User: What surface does this nanobody cover on its target, a bacterial peptidyl-prolyl cis-trans isomerase?

Target: MSTDNVDELQVIDHTQGEGDEAVSGKSIVVHYSGWLYDEVGTDNKGSKFDSSLDRNDPFSFVLGAGMVIKGWDQGFAGMKVGGKRTLIIPADMGYGAAGAGGVIPPNATLVFEVELLEVRG

Starting nanobody: QVQLQESGGGLVQAGGSLRLSCAASGRTDKILVLGWFRQAPGTEREFVAAINIGLDATYYADSVKGRFTISIDKAKNTVYLQMNSLKPEDTAVYYCAAALHLIPRDNYEYWGQGTQVTVSS

Folding the sequences together gives this model.
């Protein structure tokens, strides 16, 4: 069903951080906002589906542990605290044909704007 | 933690209506999505409807679109499922579920005990 030409993870750095580096195996704390991909939308953003900023609720996870979608496990690697990125995530590195929670449709390409807040052990 | 309690199930004739309620308690300020799932004997649990609380966005399985309406009373932390034009195939145990994040691969972390809906022909 997807007609976009996004077939691999795209990582676009906006701000280089100066703090600790996100490496696989470490717990990291992030802010994010997520949209469905829209080829003709501003910054390829379609419908917003979540934002930790809107809820003032930073999200934490162990990087590279398979606890999150593949696009996140790969897309945060190498960020330093204070850094900001856009991640454009094809469906096979996102939620695939199953989608998520009834909220993310099948085969959706995703756009995330992310910020690394903290690297923990 | 989050606790969910469903009510409003029962026996109804085909073509009839029921309204299910799900009262959420505990750390309800952290809930991103409240959803309804159902499971008939011998089948997998299936998605019915969901509401993203912060965005007031609603989502429906194709099998219930136009017949079911999800809504929320944020002051009471209670989500409702208005089920109209009920069919025998809607017979199932209906579960309320809460997701605090969509990013984890297991999105819905909290589940109610379920309420039986039986639609007779």

Reply: It covers a pocket lined by the target's Y32, F59, V68, W72, Y95 and F112, into which CDR3 reaches. CDR1 meets a charged rim of D50, R55 and D57, while CDR2 and the framework lie against F49 and the loop from A100 to V103. Numbering runs sequentially along each chain, without an antibody scheme. All structures and outcomes here are computed by a structural model, so they are plausible but untested.

User: Each step starts from the incumbent, the best design so far. The first makes two nanobody substitutions: L to G at position 55, in CDR2, and I to L at position 103, in CDR3. L55 rests on the target's F49, while I103 fills the pocket and hydrogen-bonds to Y95 through its backbone. What happens?

Reply: The pair is predicted to be very harmful, and the model cannot place the nanobody reliably. Glycine removes a hydrophobic contact and leucine branches differently inside the pocket, so either could be responsible.

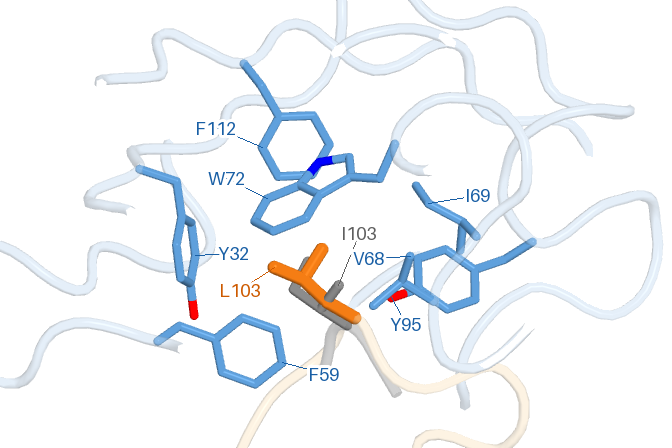
I to L at position 103 amid the target's Y32, F59, W72 and Y95, with the old side chain gray, the new one orange and target residues blue. Throughout, dashed lines are the polar contacts of just the one model drawn; only those that persist from model to model count as bonds in the text.

User: What about L to G at position 102? This CDR3 leucine touches the target's V103 and I104, and its backbone bonds to Y95.

Reply: Affinity is expected to fall sharply, with no dependable pose. Glycine probably leaves a hydrophobic gap and loosens the loop that enters the pocket.

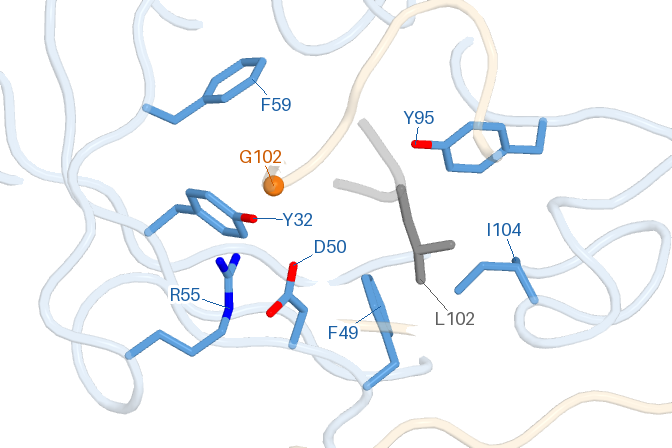
L to G at position 102, laid onto the earlier pose, near the target's Y95 and I104.

User: Next is Y to N at position 59, in CDR2, where the ring lies against the target's G102 and V103.

Reply: That is predicted to be harmful, and the binding pose becomes uncertain. A small polar amide is probably a poor replacement for a broad ring on this loop.

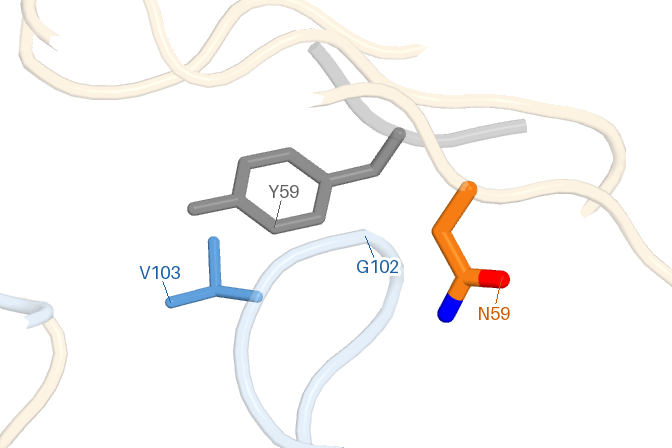
Y to N at position 59, beside the target's G102 and V103.

User: And L to K at position 32 with L to D at position 100? L32, in CDR1, contacts the target's D50 and R55; L100, in CDR3, only grazes R55.

Reply: Together they are expected to reduce affinity, leaving no trustworthy pose. Both add charge beside a rim that carries both signs, but their effects cannot be separated.

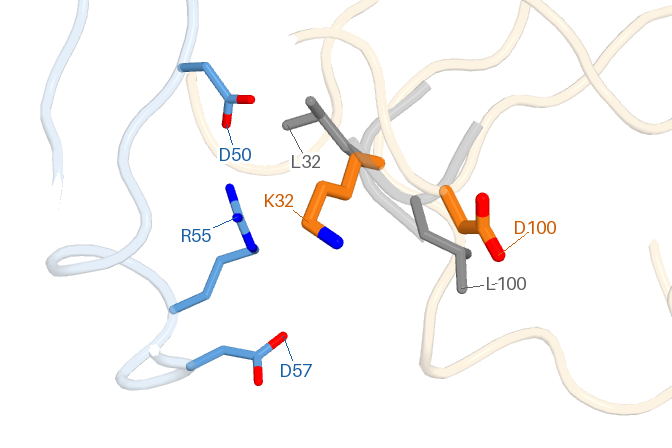
L to K at position 32 and L to D at position 100, near the target's D50, R55 and D57.

User: How does P to R at position 104 fare? This CDR3 proline sits against the target's F59.

Reply: It is predicted to be very helpful, and the variant becomes the incumbent. Arginine keeps the F59 contact, and its neighbors gain hydrogen bonds: L100's backbone to the target's R55, H101 to the target's Y32, and I103's backbone to that of I69. Although I103 loses touch with Y32, removing proline's constraint may let the whole loop seat better.

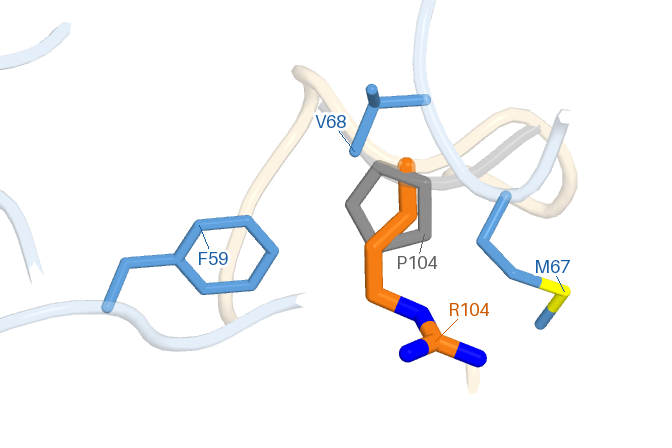
P to R at position 104, with the target's F59, M67 and V68.

User: Now take A to S at position 50, a CDR2 residue that just brushes the target's G101 and V103.

Reply: The substitution is expected to reduce affinity. Serine also brushes G102, and the nanobody's Y59 and R105 gain contacts with the target's G102 and G66, so contacts don't explain the decline. A hydroxyl without a partner may be costly here.

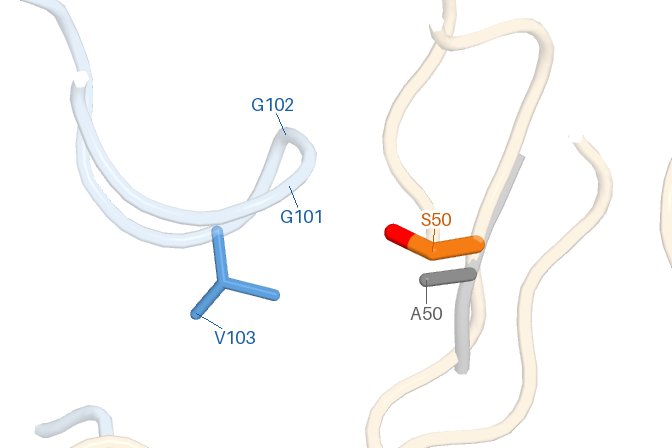
A to S at position 50, near the target's G101, G102 and V103.

User: Suppose L to N at position 32 comes with R to P at position 104. The leucine touches the target's D50 and R55, and the arginine touches F59.

Reply: The combination is predicted to be harmless, with no real gain, so the incumbent stays. The pose shifts: N32 hydrogen-bonds to D50, P104 meets the target's Y32, F59 and W72, and the bonds from the nanobody's L100 and H101 disappear. This variant is simply the starting design plus N32, yet it matches the incumbent, which suggests asparagine makes up for losing arginine.

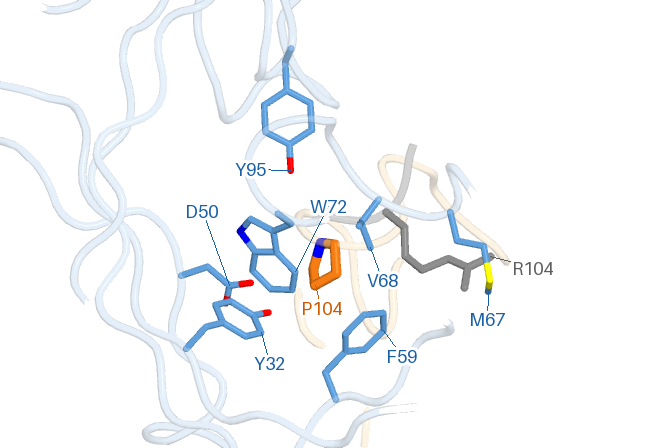
R to P at position 104, with the target's Y32, F59 and W72.

User: What of I to K at position 31, in CDR1? The isoleucine makes only faint contact with the target's R55.

Reply: A harmful effect is predicted. Lysine lies against R55, while the nanobody's L32 loses D50 and R55, and its V33 loses the target's V103. Adjacent positive charges may push CDR1 out of place.

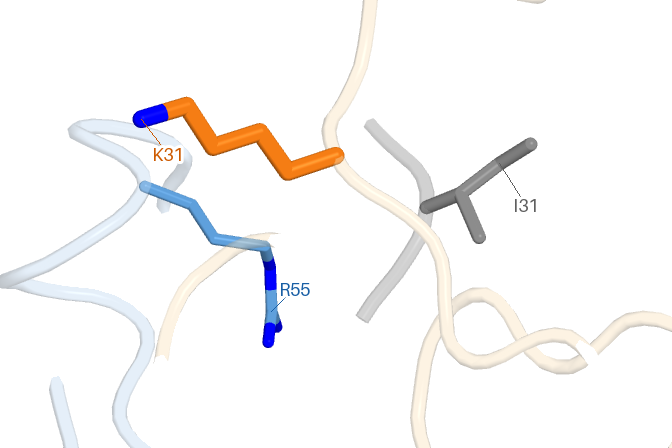
I to K at position 31, beside the target's R55.

User: The next step pairs L to K at position 32 with Y to F at position 108. L32 meets the target's D50 and R55; Y108, in CDR3, lies on G101 and hydrogen-bonds to its backbone.

Reply: This pair is expected to reduce affinity. K32 forms a salt bridge with D50 and bonds to the target's Y32 and S51 backbone, but F108, lacking the hydroxyl, scarcely reaches G101. The bonds from the nanobody's L100 and H101 also vanish. The losses seem to outweigh the salt bridge, though neither substitution can be singled out.

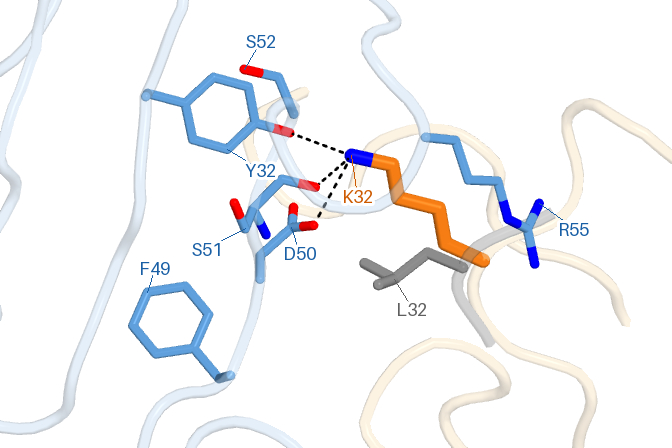
L to K at position 32, with the target's Y32, D50, S51 and R55.

User: And D to F at position 29 with L to N at position 32, both in CDR1? D29 has no lasting target contact, and L32 still touches D50 and R55.

Reply: These are predicted to be helpful, and both pass into the incumbent. N32 keeps those contacts and hydrogen-bonds to the target's D50 and F49 backbone, while F29 merely skims R55. A neutral amide plausibly suits this mixed-charge rim, in line with the earlier asparagine variant, though F29 may contribute.

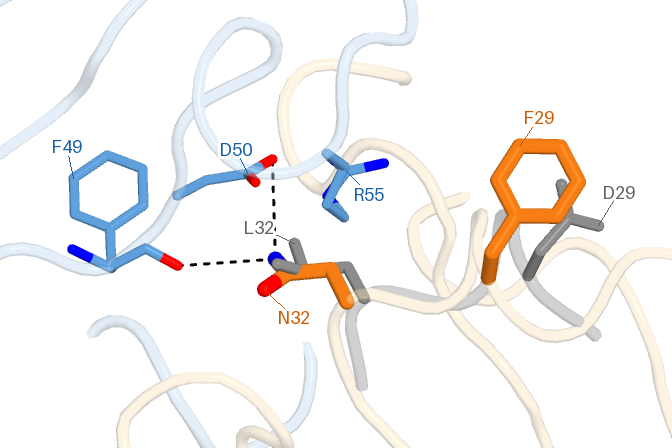
L to N at position 32 and D to F at position 29, near the target's F49, D50 and R55.

User: Consider K to R at position 30 with I to V at position 103. K30, in CDR1, has a salt bridge to the target's D57 and a backbone bond to R55. I103 contacts F59, V68, I69, W72 and F112 in the pocket.

Reply: The pair is expected to enhance affinity, and both are carried forward. R30 keeps lysine's interactions. The nanobody's V103 gives up packing with V68 and I69 but retains the aromatic contacts and the backbone bonds to I69 and Y95. The contacts don't account for the gain, and it could come from either substitution.

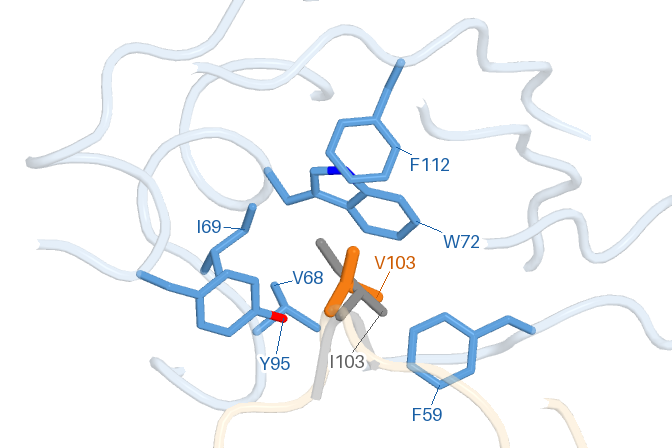
I to V at position 103, among the target's F59, I69, W72, Y95 and F112.

User: What follows from L to D at position 55 plus L to F at position 102? L55 lies along the target's K48 and F49; L102 touches its V103 and bonds to Y95 through the backbone.

Reply: The prediction is that they are harmless, leaving the incumbent in place. D55 hardly contacts K48, whereas F102 spreads across the target's F49, A100, G101, V103 and I104 and adds a backbone bond to D50. The nanobody's N52 loses its bond to F49, and N107 lets go of A100 and G101. Gains and losses may cancel.

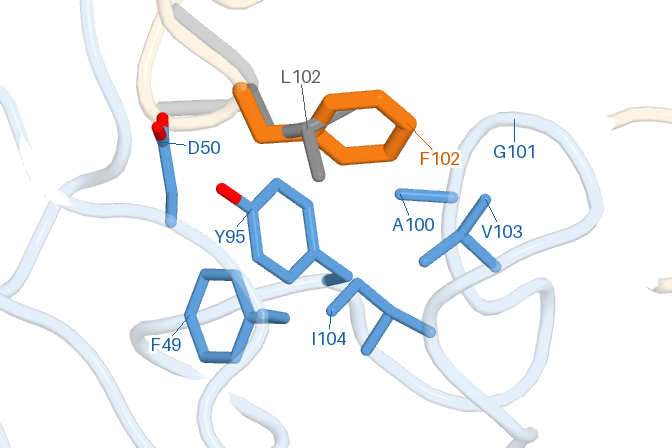
L to F at position 102, with the target's F49, D50, Y95, V103 and I104.

User: And L to F at position 102 alone, replacing that same leucine beside the target's V103 and Y95?

Reply: Expected affinity is about unchanged, so leucine stays. The ring covers the target's A100, G101, V103 and I104, but N107 again loses its contacts, apparently trading one hold on that loop for another. The comparison also suggests that aspartate at nanobody position 55 costs little alongside F102.

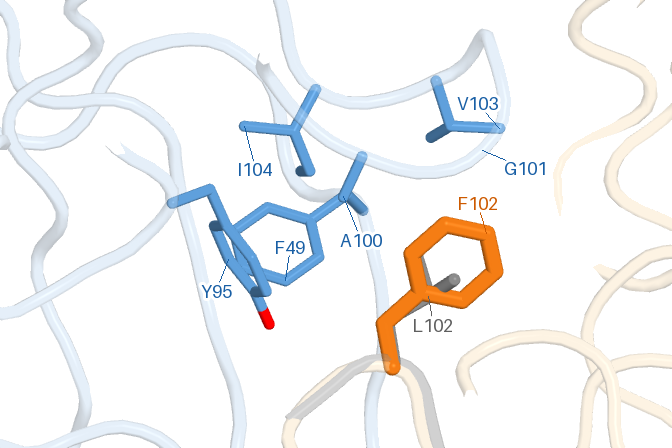
L to F at position 102, against the target's A100, G101, V103 and I104.

User: Then comes N to P at position 107, in CDR3. The asparagine touches the target's A100 and hydrogen-bonds to the G101 backbone.

Reply: Proline is predicted to be helpful and joins the incumbent. It rests against the target's Y95 instead. Elsewhere, the nanobody's N32 gains a bond to R55, and its F37 and Y59 contact G101 and G102, although R105 loses packing with M67. Proline may stiffen this part of CDR3 in a favorable shape.

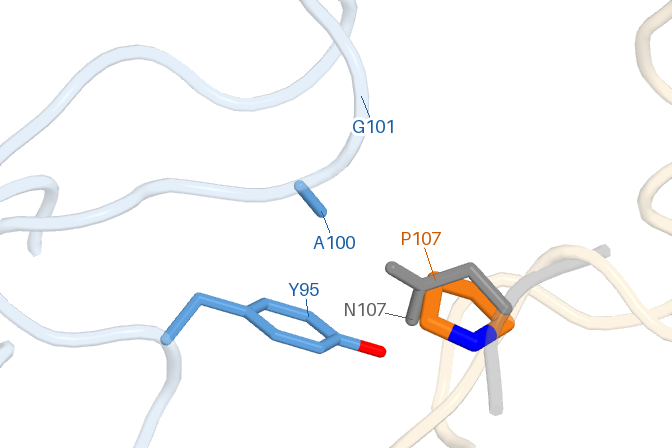
N to P at position 107, near the target's Y95, A100 and G101.

User: How about A to L at position 50 with L to Y at position 100? A50 lightly touches the target's G101 and V103, and L100's backbone bonds to R55.

Reply: Reduced affinity is expected, so neither is kept. L50 presses against the target's V103 and Y100 preserves the backbone bond. However, the nanobody's Y108 shifts its hydrogen bond from G101 to A100, and N32 loses its R55 bond and D50 packing. Extra bulk at either position may displace these neighbors.

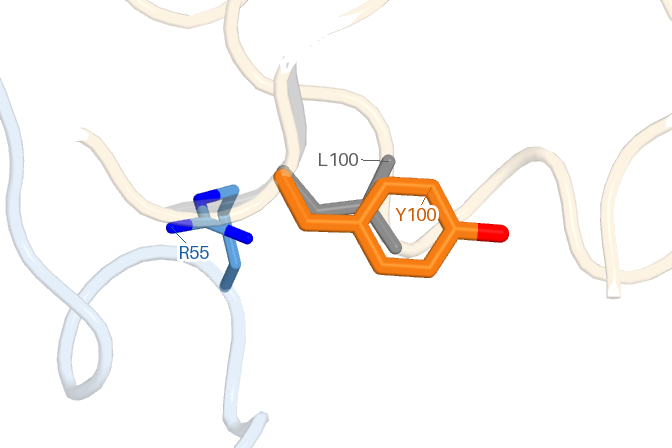
L to Y at position 100, beside the target's R55.

User: What does Y to H at position 59 do, with the tyrosine lying on the target's G102 and V103?

Reply: It is predicted to be harmless, without displacing the incumbent. Histidine keeps both contacts, although N32 loses its bond to the target's R55. A smaller flat ring seems sufficient.

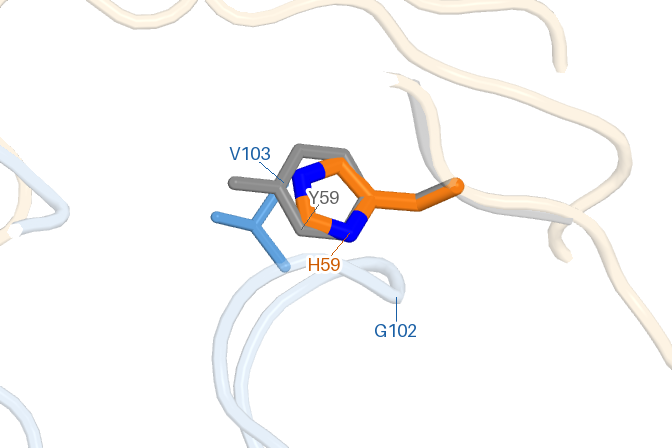
Y to H at position 59, against the target's G102 and V103.

User: And Y to Q at position 59, replacing that same ring over the target's G102 and V103?

Reply: That one is predicted to be harmful. Glutamine holds G102 but not V103, while the nanobody's N32 loses its R55 bond and L55 leaves K48 and F49. With both amides faring poorly and histidine tolerated, a ring appears to be what matters.

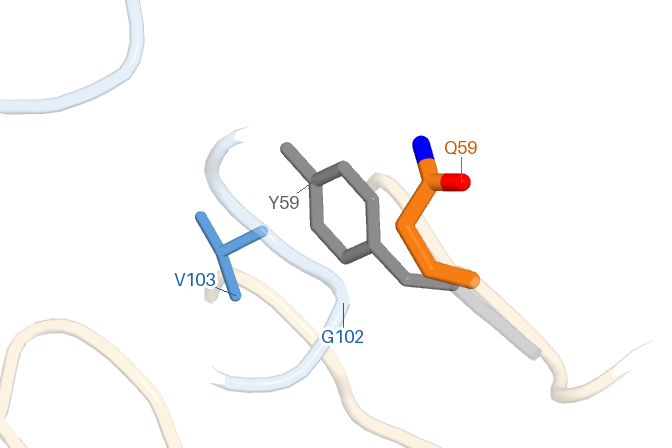
Y to Q at position 59, near the target's G102 and V103.

User: Which design is best overall, and what does this target want?

Reply: The best is the incumbent carrying F29, R30, N32, V103, R104 and P107. It has a confidently modelled interface and is expected to bind far more strongly than the start.

Final nanobody: QVQLQESGGGLVQAGGSLRLSCAASGRTFRINVLGWFRQAPGTEREFVAAINIGLDATYYADSVKGRFTISIDKAKNTVYLQMNSLKPEDTAVYYCAAALHLVRRDPYEYWGQGTQVTVSS

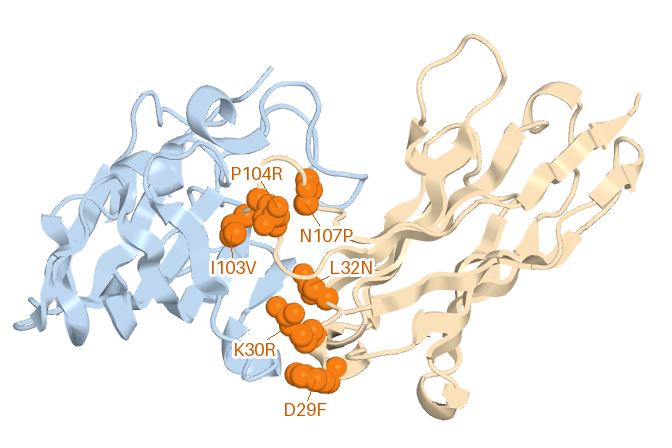
The whole final complex, with the target pale blue, the nanobody pale orange and side chains that differ from the start as orange spheres.

The predictions favor a CDR3 that fills the aromatic pocket with a beta-branched hydrophobic residue at position 103 and makes backbone bonds to the target's I69 and Y95. Around it, they favor leucine or phenylalanine at 102, arginine over proline at 104, and proline at 107. The unchanged R105 bonds to the target's backbone from G66 to V68 and forms a salt bridge with D73.

At the charged rim, they favor a positive side chain at nanobody position 30, facing D57, and asparagine at 32, bonding to D50 and R55. Against the target's glycine-rich loop, they favor a ring at 59 and keeping A50 and Y108, although Y108 is changed only in a pair.

They disfavor glycine at 102, amides at 59, serine at 50 and lysine at 31. Lysine at 32 and added bulk at 50 or 100 are also suspect, but appear only in paired substitutions.